The target is an ArsC family protein: MLFVCYPKCTTCQKAKKWLTEKGISFEERDIKTENPTKEELEAWYKKSGLPLKRFFNTSGILYKEMKLKDRLPEMTEDEQLTLLSTDGMLVKRPILISDEQVLVGFKEKEWETLKA

The starting minibinder is: DEEFYDIFFDLQEEFEEEIYREVLRSRERYDMEDVEDDADFYSDRAYEEFYRMLERGLLSRRNVEYLLRRIFRRHRRFAMRELRELARRRHR

Predicted starting complex, target first:
């Protein structure tokens, strides 16, 4: 499993602790210094089955400064994926990627569906 | 239900905007990474409360907006209290 996170993020630290306490093995990747590529984001989005908006860090200052709430409805999915690939701080974290599923944001009830 | 999730996510963005506005109006010097982290953290806490209410069948079209606004108001107070504490510690 790949665990994509921002190390300073409290939610990411909580999710990492949760994974460790469940005995789940994972490879860690820093979302800021090793930001997701457009190709990765597209693959994760398709596997997740979630709306693309769930991949945006709506609590983020960049999201607010760029006024993305009002801009996203006017953008194609390709444009949104391109935008997400420009700065890891635009991307919702943590993201957990496995062979069977992609989980976005730490929501304990959703993460309980993981095979341990 | 999809309708309740839509209401939740709309109110979540409003909550995040309210935190940002309060920070910008304040005389305190906030670390913007702390602001982003706490907005995210308390949004996730609000989501967990929402999900528990949804699972227990406590939400209806008549009450959902009222109940969710109350949840987010409480979490905004928590977030702002913690952010003010962090700002004071960083600027001592």
């Amino acid at each position: 499993m790949l665990f994509v996170c921002y190390p300073k993020c409290t939610t990411c630290q909580k999710a990492k602790k949760w994974l460790t306490e469940k005995g789940i093995s994972f490879e860690e990747r820093d979302i800021k210094t090793e930001n997701p590529t457009k190709e990765e984001l597209e693959a994760w989005y398709k596997k997740s089955g979630l709306p693309l908006k769930r991949f945006f860090n709506t609590s983020g200052i960049l999201y607010k400064e760029m006024k993305l709430k009002d801009r996203l409805p006017e953008m194609t999915e390709d444009e949104q994926l391109t935008l997400l690939s420009t700065d890891g701080m635009l991307v919702k974290r943590p993201i957990l990627i496995s062979d069977e599923q992609v989980l976005v944001g730490f929501k304990e009830k959703e993460w309980e569906t993981l095979k341990a | 239900d999809e309708e309740f999730y839509d209401i939740f996510f709309d109110l979540q963005e409003e909550f995040e905007e309210e935190i940002y506005r309060e920070v910008l109006r304040s005389r305190e010097r906030y670390d913007m990474e702390d602001v982003e982290d706490d907005a995210d953290f308390y949004s996730d806490r609000a989501y967990e409360e929402f999900y528990r209410m949804l699972e227990r069948g406590l939400l209806s079209r008549r009450n959902v907006e009222y109940l969710l606004r109350r949840i987010f108001r409480r979490h905004r107070r928590f977030a702002m209290r913690e952010l003010r504490e962090l700002a004071r510690r960083r600027h001592r």

All structures and changes in binding described here are computed, not measured.

Problem: Does Q12→E + E17→D + D40→E make the binder hold the target more weakly?

Solution: No, binding is predicted to be stronger, and this design becomes the parent on which further substitutions are made. On binder helix 1, Q12 only grazes target T58, whereas E12 forms a salt bridge with target K107. The shorter D17 keeps the bridge to target K69 and adds one to K64. On helix 2, E40 still pairs with target K92 and rests against T11 instead of hydrogen-bonding to it. The added pairing of acids with lysines plausibly helps, though no one substitution can claim the gain.

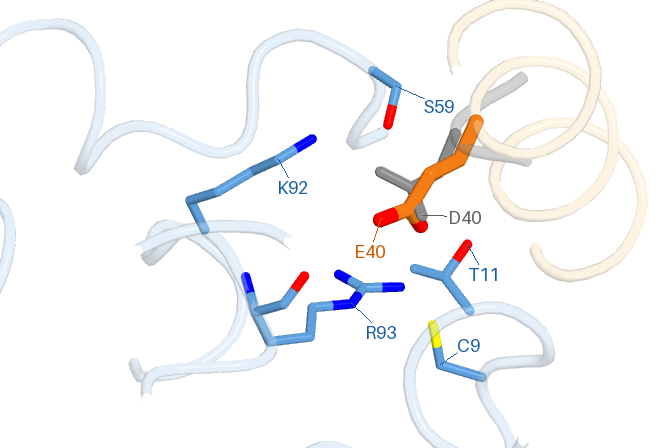
D40→E near target T11, K92 and R93, with the old side chain gray, the new one orange and target residues blue. These views use one predicted model apiece and draw its polar contacts as dashes; some don't hold up in repeat predictions, and the text doesn't count them.

Problem: Would E13→S + E36→R + V64→A help or hurt the interaction?

Solution: Hurt, and badly, by prediction; the parent stays. The variant has no reliable bound position. In the parent, E13 on helix 1 pairs with target K53 and hydrogen-bonds to Y63, while E36 on helix 2 pairs with target R93 and hydrogen-bonds to N57. Binder V64, on helix 3, makes no lasting contact, so the lost acids are the likelier cause.

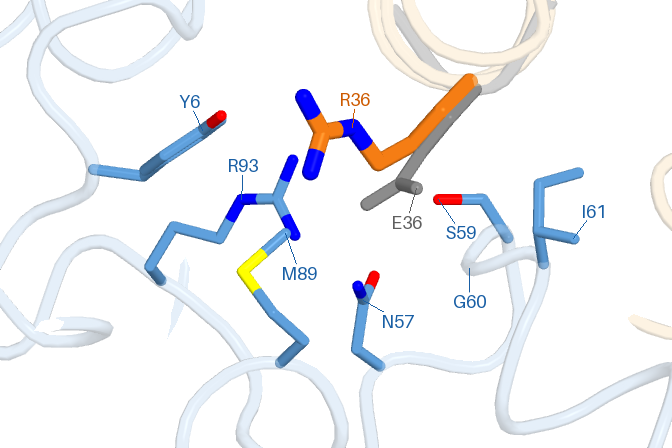
E36→R laid onto the parent's pose, near target N57, G60 and R93.

Problem: Should we worry that F41→Q + Y51→E might wreck binding?

Solution: No, predicted binding improves, and both helix 2 substitutions carry forward. F41 only brushes target K14, while Q41 settles against target T10. E51 gives up most of the tyrosine's contact with target K109, which now pairs with binder E55. Binder D44 loses its bridge to target K107, but binder E48 no longer sits near the like-charged target E108. Relief of that repulsion may contribute.

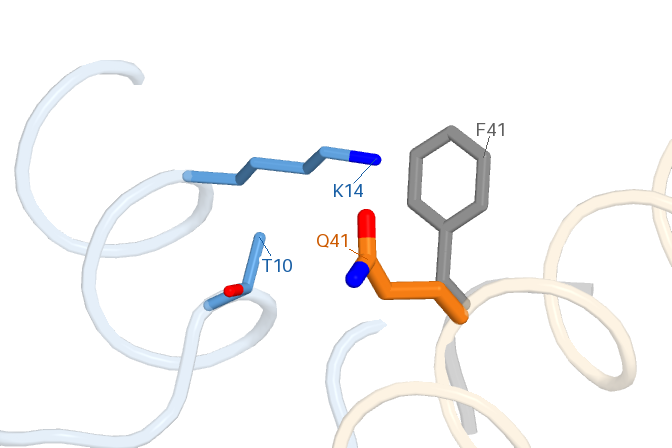
F41→Q beside target T10 and K14.

Problem: Can you tell whether E16→V + E36→Y gives a weaker binder?

Solution: Yes, a far weaker one is predicted, with no dependable pose. The parent's E16, on helix 1, hydrogen-bonds to target T58, which a valine side chain cannot do. Its E36 engages target N57, R93 and the backbone of I61, a polar niche that probably suits a carboxylate better than a bulky neutral ring.

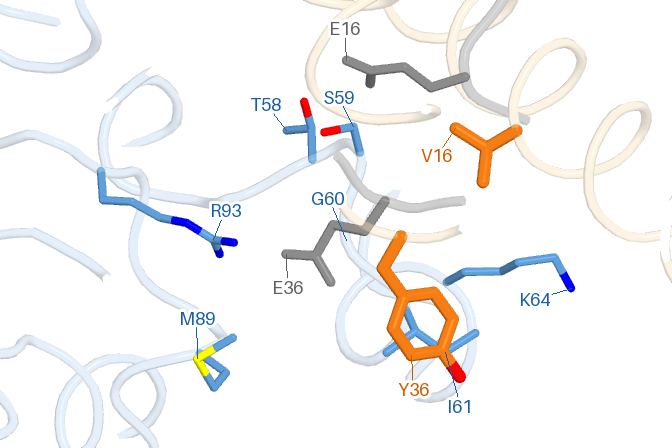
E16→V + E36→Y near target T58, S59, I61 and R93.

Problem: Does Y20→I + E51→T work for or against the interaction?

Solution: Strongly against, as modelled. On helix 1, Y20 lies against target I61 and K64, which the shorter, branched isoleucine scarcely reaches. T51 loses an already faint contact with target K109, and binder D17 gains packing against target K64. Losing the ring's broad surface seems the larger cost.

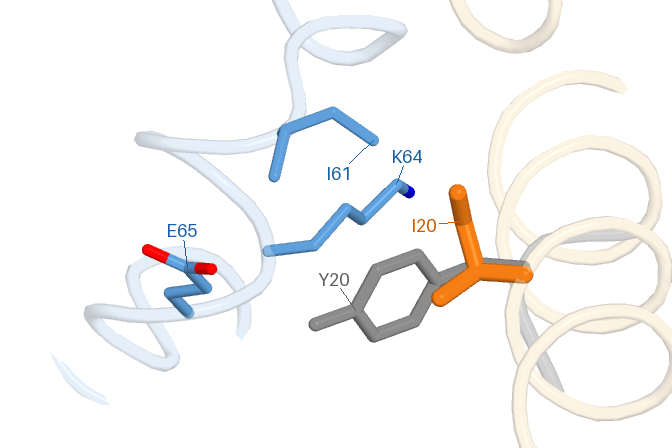
Y20→I beside target I61, K64 and E65.

Problem: Is there reason to fear that D17→K + A39→L spoils binding?

Solution: Yes, binding is predicted to worsen. D17 pairs with target K64 and K69, while K17 holds on to nothing, presumably repelled by those lysines. On helix 2, L39 is as marginal a contact as the alanine. Binder E16 also shifts its hydrogen bond from target T58 to S59, and binder E13 stops packing against target Y63.

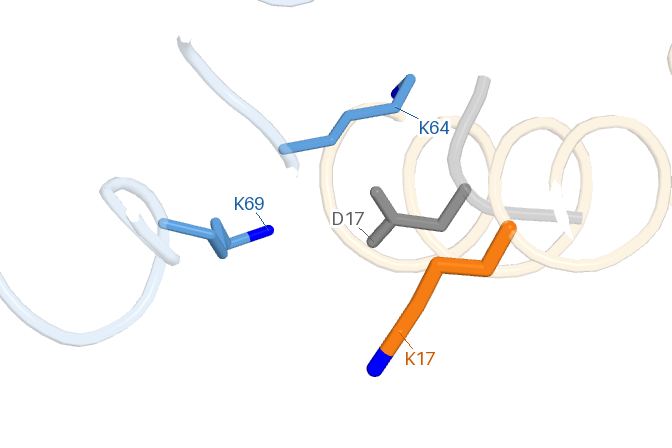
D17→K beside target K64 and K69.

Problem: Might V35→T + E36→R leave us with a weaker binder?

Solution: Yes, predicted binding falls sharply, and the binder cannot be placed with confidence. V35, on helix 2, has no stable target contact to lose. Arginine at binder position 36, however, puts a positive charge where an acid pairs with target R93, making that reversal the likelier culprit.

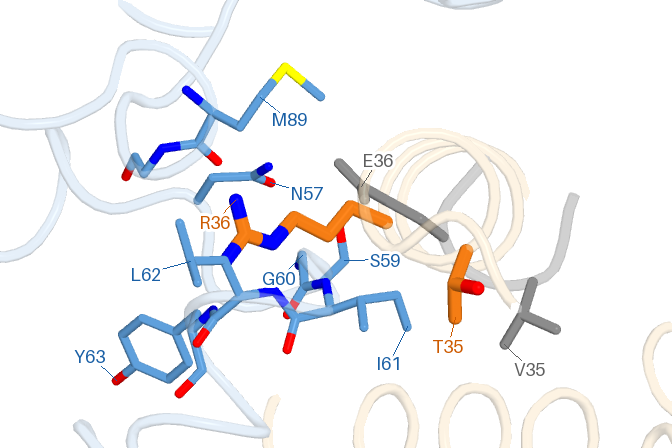
V35→T + E36→R laid onto the parent's pose, near target N57, G60 and I61.

Problem: Would E13→N + E36→S + A39→P help or hurt?

Solution: Hurt, with a large predicted loss and no trustworthy pose. Asparagine and serine are polar, but lack the charge and reach with which the glutamates meet target K53 and R93. Binder A39 hardly touches target S59, yet proline there could distort helix 2. These effects cannot be separated.

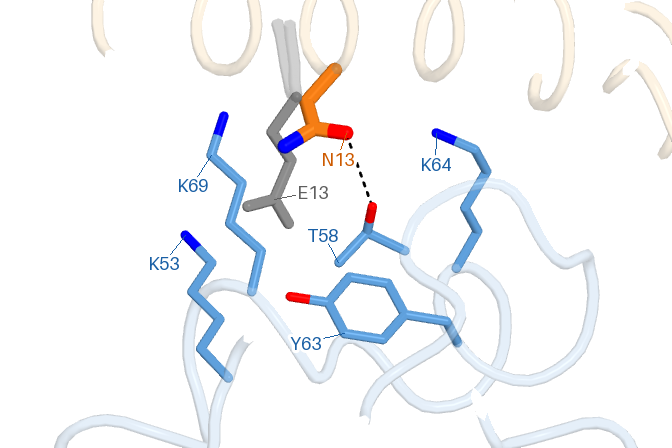
E13→N near target K53, Y63 and K69.

Problem: Should E40→W + E51→D make us anxious about binding?

Solution: Yes, binding is expected to be much worse, and no convincing complex emerges. In the parent, E40 bridges to target K92 and R93, while E51 merely grazes target K109. A large, uncharged tryptophan facing that basic loop is probably the more damaging substitution.

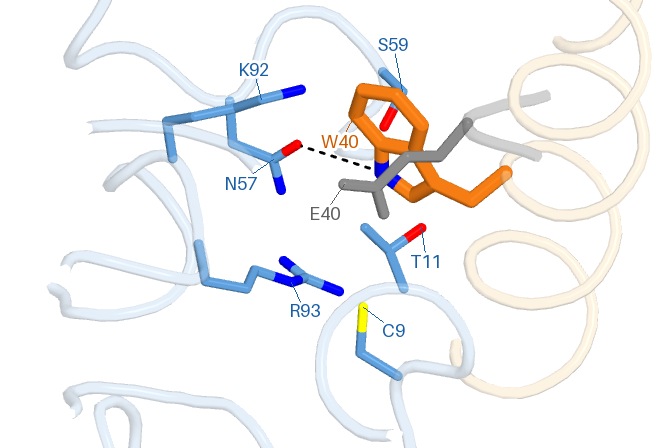
E40→W near target T11, K92 and R93.

Problem: Is the binder any weaker with D17→E + E33→D?

Solution: Yes, it is predicted to be weaker, although both charges are preserved. E17 keeps the bridge to target K69 but only leans on K64. On helix 2, E33 hydrogen-bonds to target Y6 and pairs with K8, whereas D33 barely reaches either. Binder E13 also loses its packing against target T58. An acid's length appears to matter along with its charge.

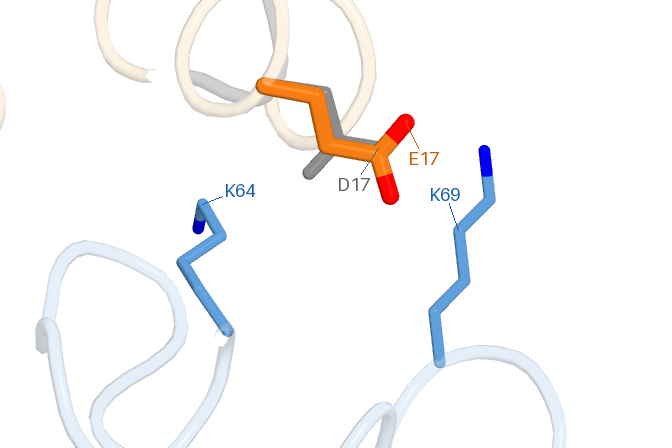
D17→E beside target K64 and K69.

Problem: Will Y20→R strengthen or weaken the interaction?

Solution: Weaken it greatly, by prediction. Arginine still lies against target K64 but loses the tyrosine's contact with target I61. Since this substitution stands alone, the loss traces to binder position 20. The ring probably covers a nonpolar patch that arginine, like isoleucine earlier, covers poorly, and a positive charge beside a lysine may add to the cost.

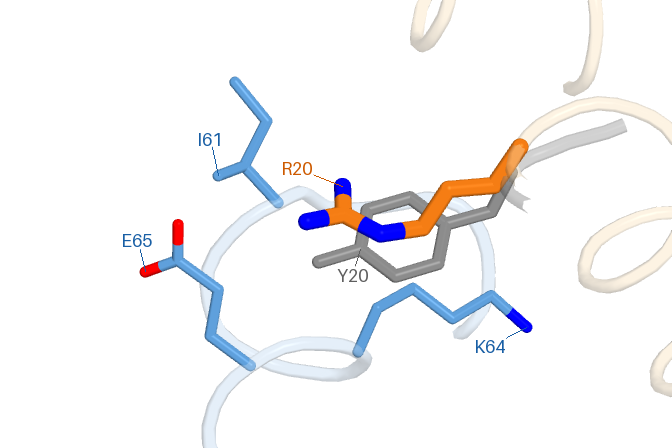
Y20→R beside target I61, K64 and E65.

Problem: Need we worry that F9→M + D17→E harms binding?

Solution: Yes, computed binding declines. On helix 1, F9 has no steady partner, while M9 gains packing against target K53 and R54. However, E17 forfeits the bridge to target K64, and binder Y20 slips off target I61. Both designs containing D17→E fall behind the parent, which suggests that aspartate fits better, though neither isolates it.

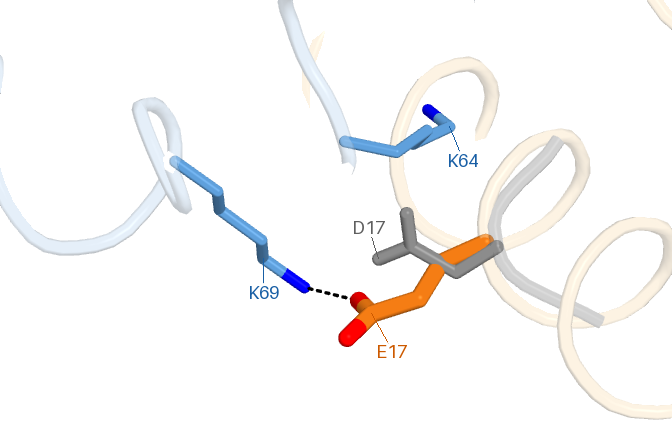
D17→E with target K64 and K69.

Problem: Would you expect a weaker binder from E13→F + D17→W?

Solution: Yes, the prediction is a much weaker one. F13 lies against target Y63, K64 and K69, and W17 against K64, but the salt bridges from both positions vanish, along with the hydrogen bond to Y63. Neighbouring contacts rearrange, with binder D10 pairing with target K69 and binder Y20 hydrogen-bonding to target E65. These gains apparently cannot replace well-placed acids on a lysine-rich surface.

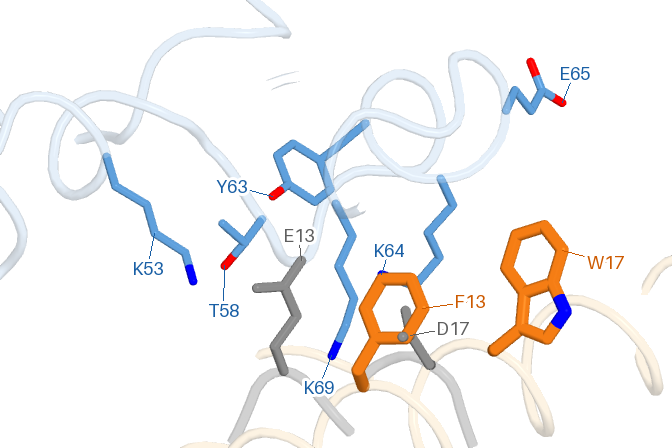
E13→F + D17→W near target K53, Y63, K64 and K69.

Problem: Is E13→Q + A39→P a help or a hindrance?

Solution: A severe hindrance to predicted binding, and the pose is left uncertain. Glutamine keeps roughly the shape of binder E13 but lacks the charge for a salt bridge to target K53. Proline may again disturb helix 2, so either substitution could be responsible.

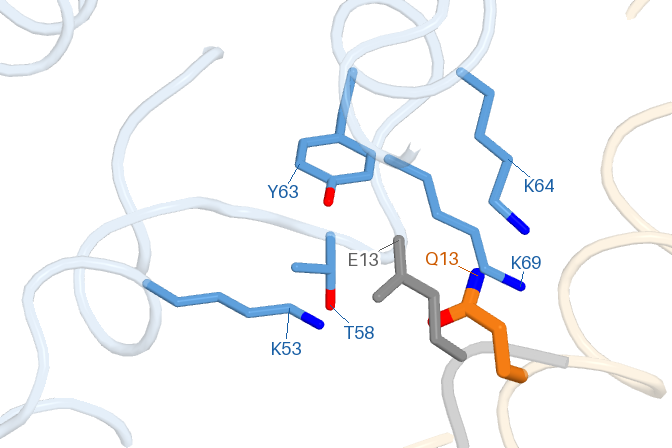
E13→Q near target K53, Y63 and K69.

Problem: Should we be concerned that E13→L + E33→P might ruin binding?

Solution: Yes, modelled binding drops steeply, with no reliable placement on the target. Leucine cannot reproduce the polar bonds from binder E13 to target K53 and Y63. Proline removes the acid that holds target Y6 and K8, and may also strain the binder's backbone.

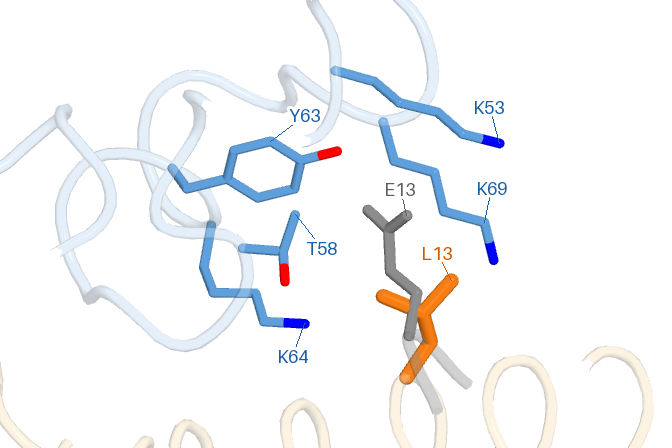
E13→L near target K53, T58 and Y63.

Problem: Does F9→Y make this a weaker binder?

Solution: No, it is predicted to be stronger, and it becomes the parent. Where F9 makes no lasting contact, Y9 both lies against target R54 and hydrogen-bonds to it. The only chemical difference is a hydroxyl, which plausibly anchors the ring against the arginine.

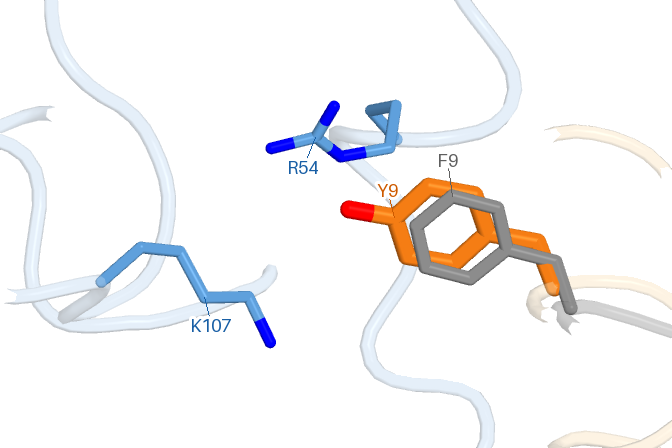
F9→Y near target R54 and K107.

Problem: Would E13→S help or hurt the hold on the target?

Solution: Hurt, by a wide predicted margin, so the parent stays. S13 hydrogen-bonds to target K69 but loses the bridge to K53, the hydrogen bond to Y63 and the glutamate's packing. Binder Y9 also lets go of target R54, while binder E16 gains a hydrogen bond to target S59. This lone substitution shows that E13 matters in itself, probably through both reach and charge.

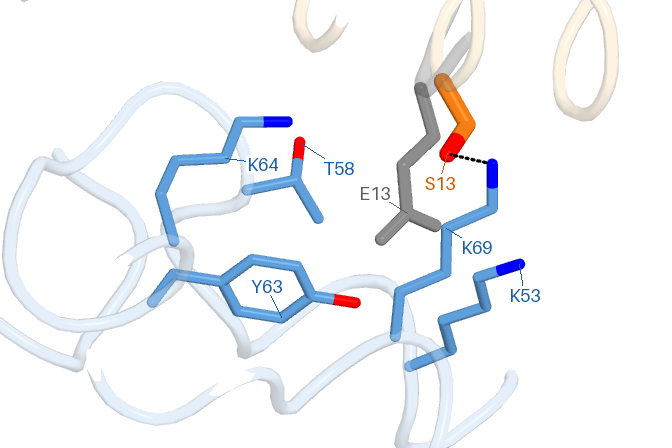
E13→S near target K53, Y63 and K69.

The best design overall carries F9→Y + Q12→E + E17→D + D40→E + F41→Q + Y51→E. It is predicted to bind far better than the start, with a confidently modelled interface.

Its sequence is: DEEFYDIFYDLEEEFEDEIYREVLRSRERYDMEDVEDDAEQYSDRAYEEFERMLERGLLSRRNVEYLLRRIFRRHRRFAMRELRELARRRHR

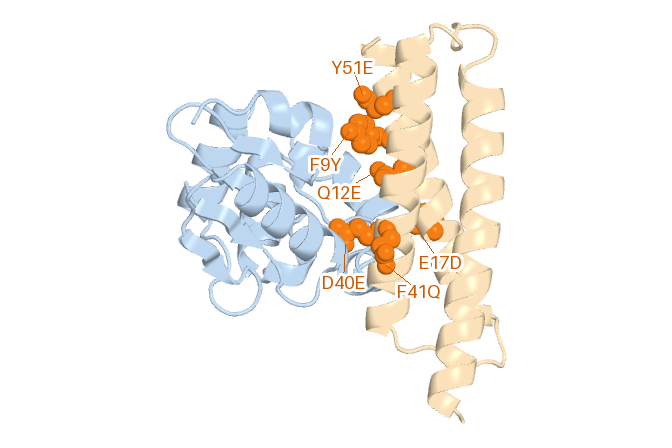
The whole final complex, with the target pale blue, the binder pale orange and side chains that differ from the start as orange spheres.

The predictions favor a binder that meets this target's lysines and arginines with acids of suitable length. On helix 1, that means glutamate at 13 for target K53 and Y63, and probably aspartate at 17 for target K64 and K69, with binder E16 bonding to target T58. Tyrosines flank these acids, one at 9 for target R54 and one at 20 for target I61 and K64.

On helix 2, the favored designs keep glutamate at 33 for target Y6 and K8, at 36 for target N57 and R93, and at 40 for target K92 and R93, although the evidence for each comes from combined substitutions. Binder D37 and Q41 meet target T10, and binder E55 pairs with target K109.

Above all, the predictions argue against replacing binder E13, Y20 or E36, since every design that does so fares much worse. More tentatively, they disfavor positive charges facing the basic surface, bulky rings in place of paired acids, and proline in helix 2.